# Shaping a nanobody against a YCII-related domain

A tryptophan, with its broad ring and hydrogen-bonding nitrogen, sits in a helix near the start of the target, a YCII-related domain-containing protein from Actinomycetes. The binder is a nanobody (VHH) whose three variable loops, CDR1 to CDR3, rest on a conserved framework. All structures and binding effects here are computed predictions, and experiments might show something different.

Target sequence: MKYLILIQSNPQSLAVWETLTEQQRTDFGLGHLRLTEEMRETGVLVASEGLGDPALATQVSVRDGETITSDGPFAEVKEHLAGFYLIDVADLGEAVAWAAKTPDAAYTRVEVRPVLDMSGWEF

Starting nanobody: EVQLVESGGGLVQTGGSLRLSCTASGSISIFYIIGWYRQVPGTQYELVAGINSEGTITYEDSVKGRFTISRDNAKNTLYLQMNSLKPEDTGMYYCAGFGKGGPFASWGQGTQVTVSS

Modelled complex:
Amino acid sequence: MKYLILIQSNPQSLAVWETLTEQQRTDFGLGHLRLTEEMRETGVLVASEGLGDPALATQVSVRDGETITSDGPFAEVKEHLAGFYLIDVADLGEAVAWAAKTPDAAYTRVEVRPVLDMSGWEF
Amino acid sequence: EVQLVESGGGLVQTGGSLRLSCTASGSISIFYIIGWYRQVPGTQYELVAGINSEGTITYEDSVKGRFTISRDNAKNTLYLQMNSLKPEDTGMYYCAGFGKGGPFASWGQGTQVTVSS
């Protein structure tokens, strides 16, 4: 079964980040690199990515067949995806165990969300 | 997405030099820290040298004075000049970077450095 481990950026997580020493920030990044490698070696990693700062985002919409762009994230949204792990594990308990190993889970929190199982559907 | 590709590894004798290159498919300035990491088989990954977004450079103690990290933002390339190489420097060298307060951003496939006696 596939699960997403969602790492969010929000006012609380940014405030925690500002309290960290440079060594703690480096260890935070190394923790993610080590976790990614462990997931690969165990065979549970489907995909993972870190995302750039929300200020780098481009909003995209289509109006009357024209693509319209605007710089930055949605102004009304304060919760932004910072990164994710997509894993294939036996159940939610295994997914939670992997999520607990993220550096983010130690400082703030992360979200585990099941991916909809579409494998039996004909398209 | 930003992809990182390492090159410049190889076999050298003790006391030799190598220059590693890491070329990115996009701007390397999007990372809070970008740097060189290594793994000696059976050990944890360790930061060898890194540059943060403020330009602060960090070296692992055993490489200080022997290794020099640099970057060329116009070419989206990170370099590691490795001088006075020792057998203990043998390992797989990765270019990697990560965002502020976020998970792993990008990790290359690595380049092997082997230092013979």

Residues are numbered sequentially along each chain, without an antibody numbering scheme. Each step makes one or more replacements in the incumbent, the best design so far.

## The CDR3 and CDR1 loops

Step 1 makes the replacement K100P in CDR3, and predicted binding is weaker. Proline removes a positive charge and restricts the backbone. Neither the starting nanobody nor this variant can be placed reliably on the target, so no contact explains the loss.

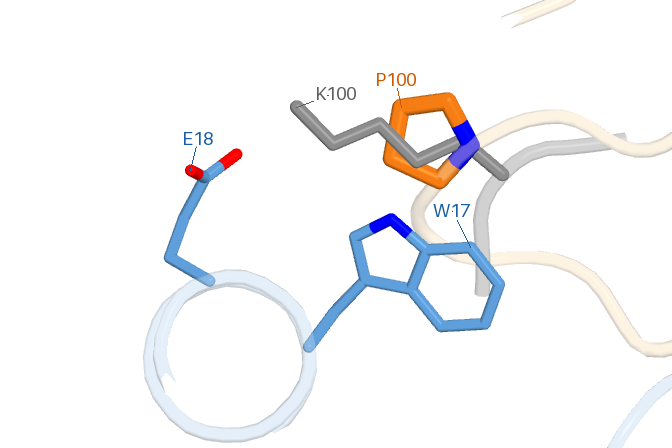
K100P near target W17 and E18, with the old side chain gray, the new one orange and target residues blue. The close-ups each come from a single predicted structure, whose polar contacts are dashed; the description keeps to bonds found in a majority of the models.

Step 2, G102D/F104G, is predicted to be deleterious. CDR3 gains an acid and loses an aromatic ring, but the binding geometry remains uncertain and the two effects cannot be separated.

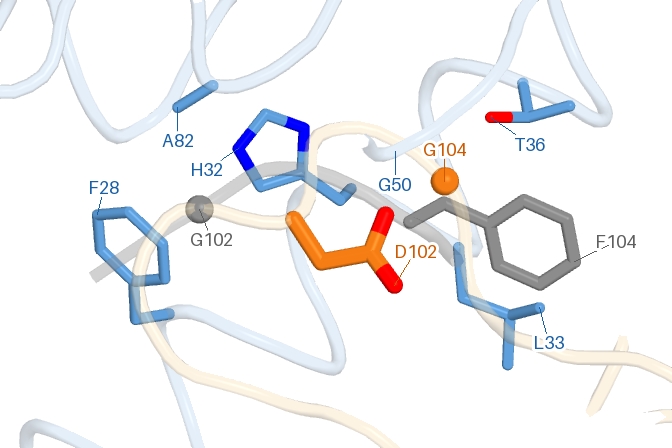
G102D/F104G with target F28, H32, L33 and G50.

In step 3, G101S is predicted to be neutral. A small hydroxyl side chain in CDR3 leaves the nanobody without a defined position on the target, and it is not retained.

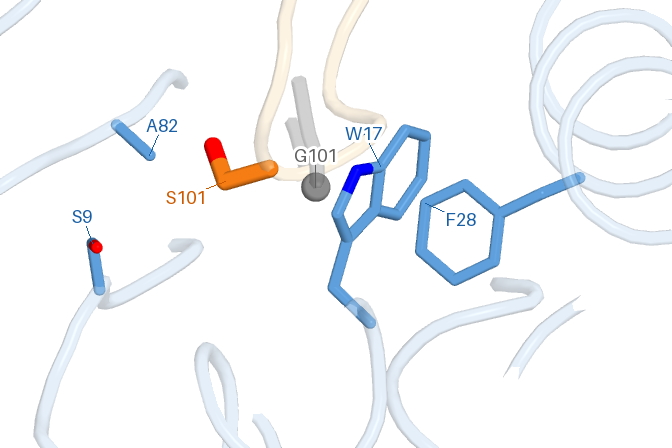
G101S with target S9, W17, F28 and A82.

Step 4 places I30S in CDR1, with weaker predicted binding. The loop loses hydrophobic bulk, though the modelled complex is too uncertain to show why that matters.

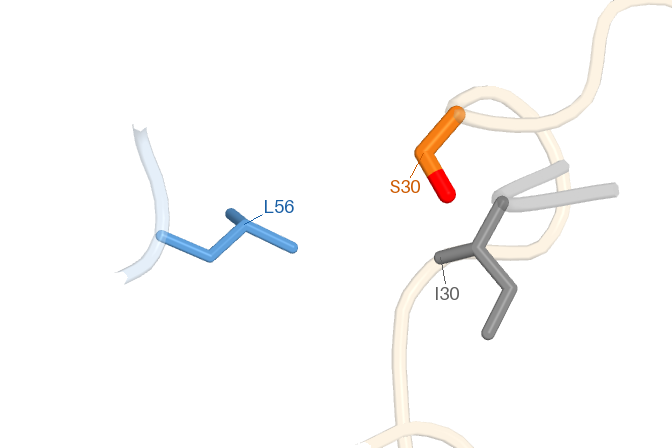
I30S with target L56.

The pair K100P/G102F, in step 5, is predicted to be damaging. No reliable placement emerges. Since K100P is unfavorable alone, the result says little about phenylalanine at binder position 102, except that it fails to rescue the proline.

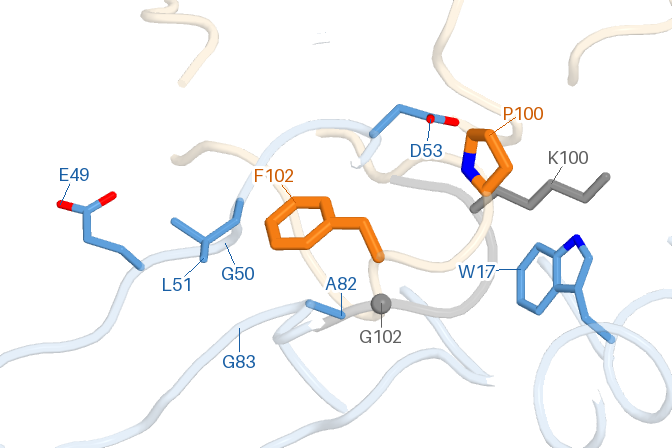
K100P/G102F with target W17, E49, G50 and A82.

Step 6 introduces Y32Q in CDR1 and leaves predicted binding about the same. Glutamine keeps the ability to hydrogen-bond while giving up the ring, but neither residue has trustworthy contacts to compare.

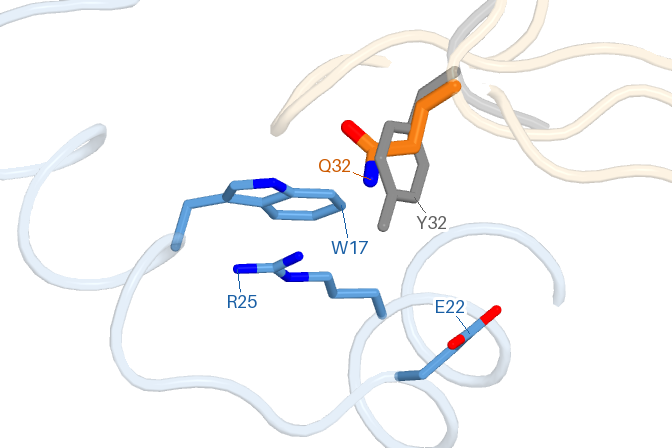
Y32Q with target W17, E22 and R25.

With I33P/F98Y/A105V in step 7, predicted binding is weaker. CDR1 receives a proline, and CDR3 a hydroxyl and a branched side chain. The complex is still poorly defined, leaving the cause open, and the starting design remains the incumbent.

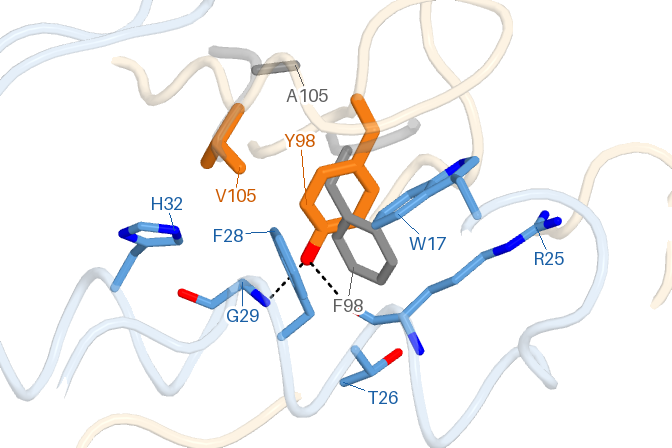
F98Y/A105V with target W17, T26, G29 and H32, the old binder superimposed on the new pose.

## The middle of CDR3

Step 8, G101A, is predicted to be tolerated, with no gain, and is not kept. Contacts can now be read, however: the new methyl group grazes target F28, in a helix, and A82, in a strand. Binder position 101 thus appears to face nonpolar surface.

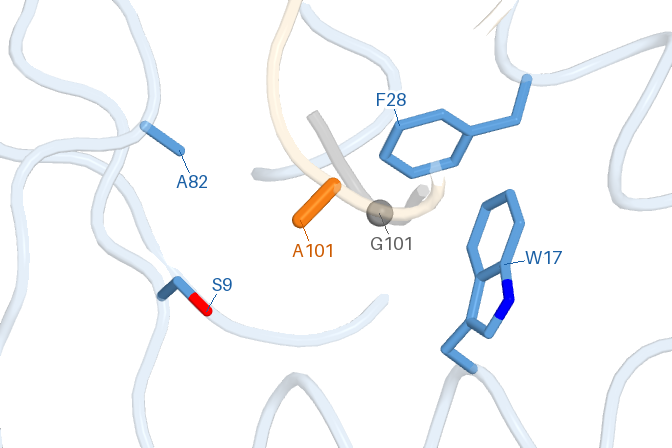
G101A with target S9, W17, F28 and A82.

Step 9 combines G101F/F104G, and predicted binding is far stronger. Where the starting design has no settled placement, binder F101 now nestles among target S9, S13, L14, W17, F28 and A82. Binder G104 only brushes target E49 and G50.

The ring plausibly fills a largely hydrophobic pocket between helices and strands, which glycine, serine and alanine are too small to occupy. Removing the ring at 104 may also help, and this step cannot divide the credit. The variant becomes the incumbent.

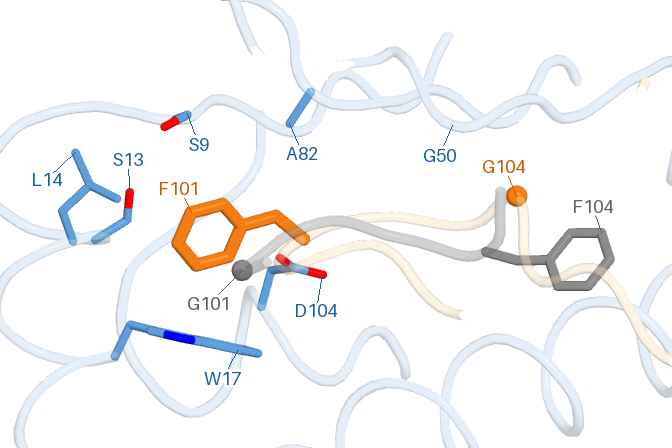
G101F/F104G with target S9, S13, L14, W17, G50 and A82.

In step 10, F101V is predicted to be severely damaging. The packing made by binder F101 gives way to an uncertain complex, even though G104 is still present. This isolates the importance of the phenylalanine. Valine is hydrophobic too, so the pocket probably needs the reach or flat face of a ring. F101 stays.

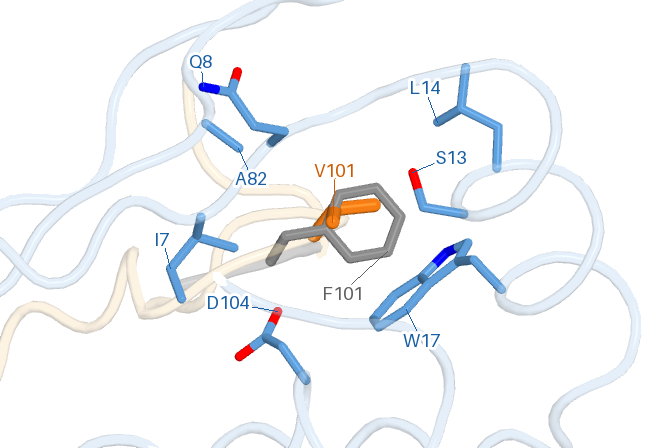
F101V with target I7, S13, L14, W17 and A82.

Step 11 makes P103S, which weakens predicted binding. In the incumbent, binder P103 lies against target strand residues S48, E49, G83 and Y85, and its backbone hydrogen-bonds to that of G50. With serine, the nanobody has no dependable placement. Proline likely supplies both nonpolar surface and a constrained loop shape, and it is retained.

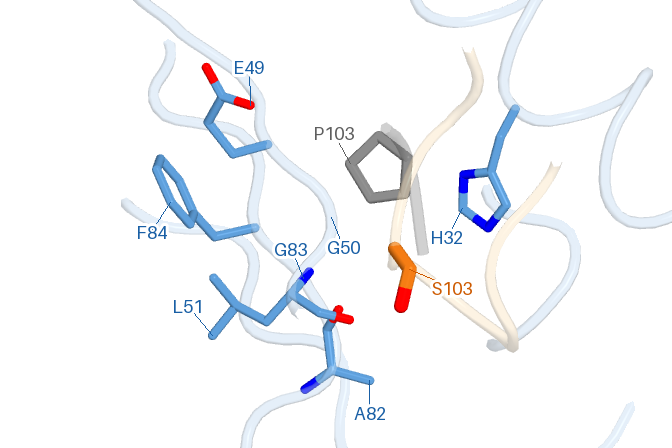
P103S, superimposed on the earlier design's pose, with target E49, G50, G83 and F84.

## CDR1, CDR2 and the target helices

The CDR1 replacement I33D, in step 12, is predicted to be neutral. Isoleucine has only glancing contact with target E22, and aspartate has equally little with W17. Elsewhere, binder Y32 loses its hydrogen bonds to target E22 and R25, while framework Y37 gains one to target T26. These shifts may offset each other, and the incumbent stands.

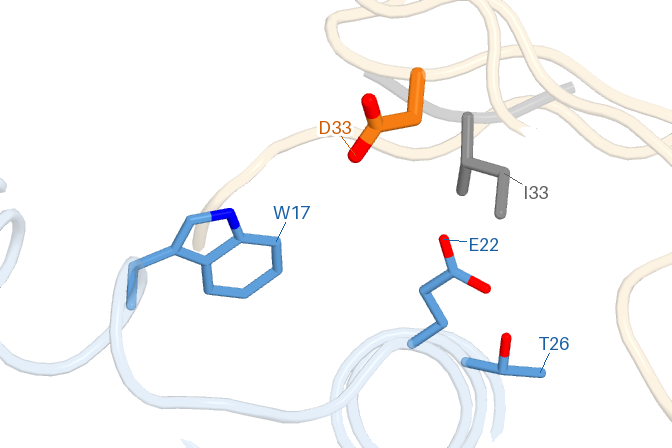
I33D with target W17, E22 and T26.

Step 13 puts N52L in CDR2 and is predicted to be beneficial. Local contacts do not explain this, because asparagine merely skims target E22 and leucine has no persistent partner. The gain may be indirect: binder Y32 trades its hydrogen bonds with target E22 and R25 for one with W17, and framework Y45 gains a backbone hydrogen bond to target Q23. L52 is carried forward.

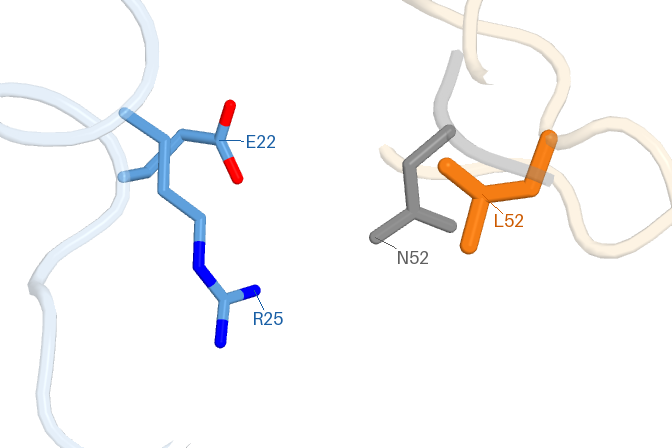
N52L with target E22 and R25.

Step 14, Y32D/L52R/K100V, is predicted to be advantageous and gives a new incumbent. Unlike leucine, binder R52 forms a salt bridge with target E22, although it also approaches the positive charge of R25. Binder D32 gives up the tyrosine's hydrogen bond and packing with target W17, keeping only a faint contact. In CDR3, V100 rests on target W17, whereas lysine reaches L14 as well.

Binder F101 also shifts its contacts, gaining target Y107 and T108 and losing A82. The salt bridge and altered packing may outweigh the losses, but no single replacement can be credited.

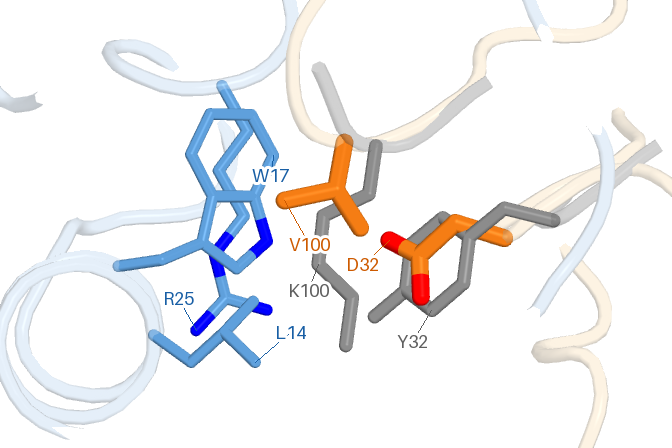
Y32D/K100V with target L14, W17 and R25.

## CDR2 and the far side of CDR3

Step 15 introduces T58L/G102E/G104R, and predicted binding is far weaker. In the incumbent, binder G102 makes backbone hydrogen bonds to target H32 and D104, binder G104 lightly meets target G50, and T58 in CDR2 has no lasting contact. The variant has no well-defined placement and is dropped. Long, charged side chains may crowd a stretch where the backbone runs close to the target, though the individual effects are unresolved.

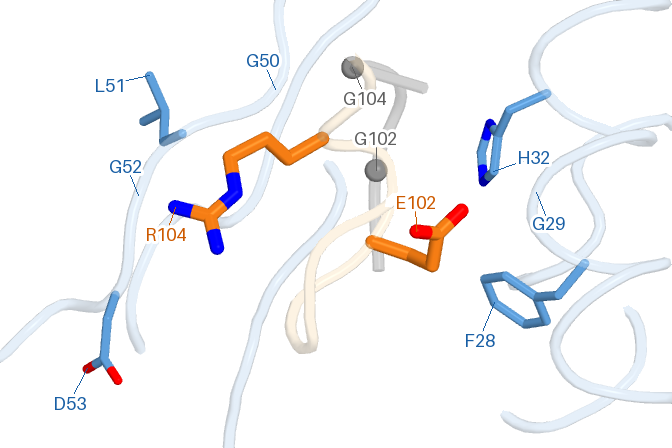
G102E/G104R with target F28, H32, G50 and D53.

In step 16, E54G/A105F is predicted to be neutral. Neither residue at CDR2 position 54 engages the target steadily. Binder F105 extends the alanine's contact with target L33 to H32 and T36, and binder P103 also gains packing against H32. Meanwhile, binder F98 loses target L30, and P103 loses its backbone hydrogen bond to target G50. The larger side chain seems to gain contacts at its neighbors' expense, and the incumbent is unchanged.

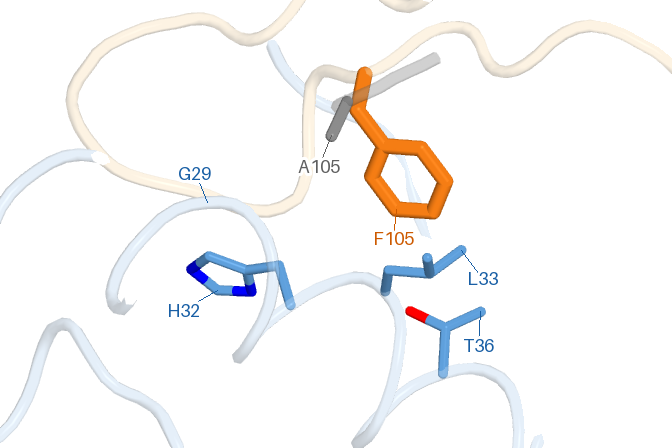
A105F with target G29, H32, L33 and T36.

## The interface as a whole

The best design comes from step 14 and carries Y32D/N52R/K100V/G101F/F104G relative to the start. Its predicted binding is far stronger than the starting nanobody's, and its interface is modelled with confidence.

Final nanobody: EVQLVESGGGLVQTGGSLRLSCTASGSISIFDIIGWYRQVPGTQYELVAGIRSEGTITYEDSVKGRFTISRDNAKNTLYLQMNSLKPEDTGMYYCAGFGVFGPGASWGQGTQVTVSS

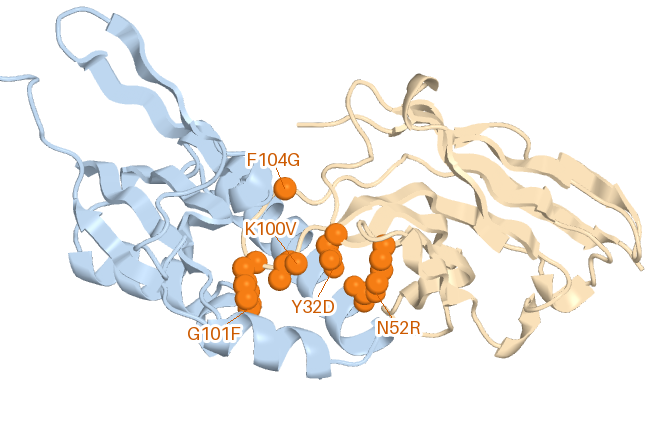
The final complex, with the target pale blue, the binder pale orange and side chains that differ from the start as orange spheres.

The predictions favor a binder anchored by CDR3. Position 101 calls for a large hydrophobic ring, here phenylalanine, in the pocket lined by target L14, W17, F28 and Y107. Glycine at 102 offers backbone hydrogen bonds to target H32 and D104, proline at 103 fits against the strands around target G50, and glycine is the preferred residue among those tried at binder position 104.

Nonpolar contacts surround this anchor: binder V100 covers target W17, while binder F98, A105 and framework W107 share the helical face bearing target G29, L30 and L33. The binder's framework tyrosines extend the interface, Y37 against target T26 and Y45 against Q23 and L30. Binder R52 pairs with target E22, although leucine also improves on asparagine there, so a charge appears optional.

The predictions disfavor small or branched residues at binder position 101 and serine in place of P103, as well as P100 and S30 in the starting background. Every variant with a side chain at 102 also fares worse, though always alongside other replacements. The favored pattern is a ring that fills the pocket, followed by a compact glycine-proline-glycine stretch that can lie close to the target.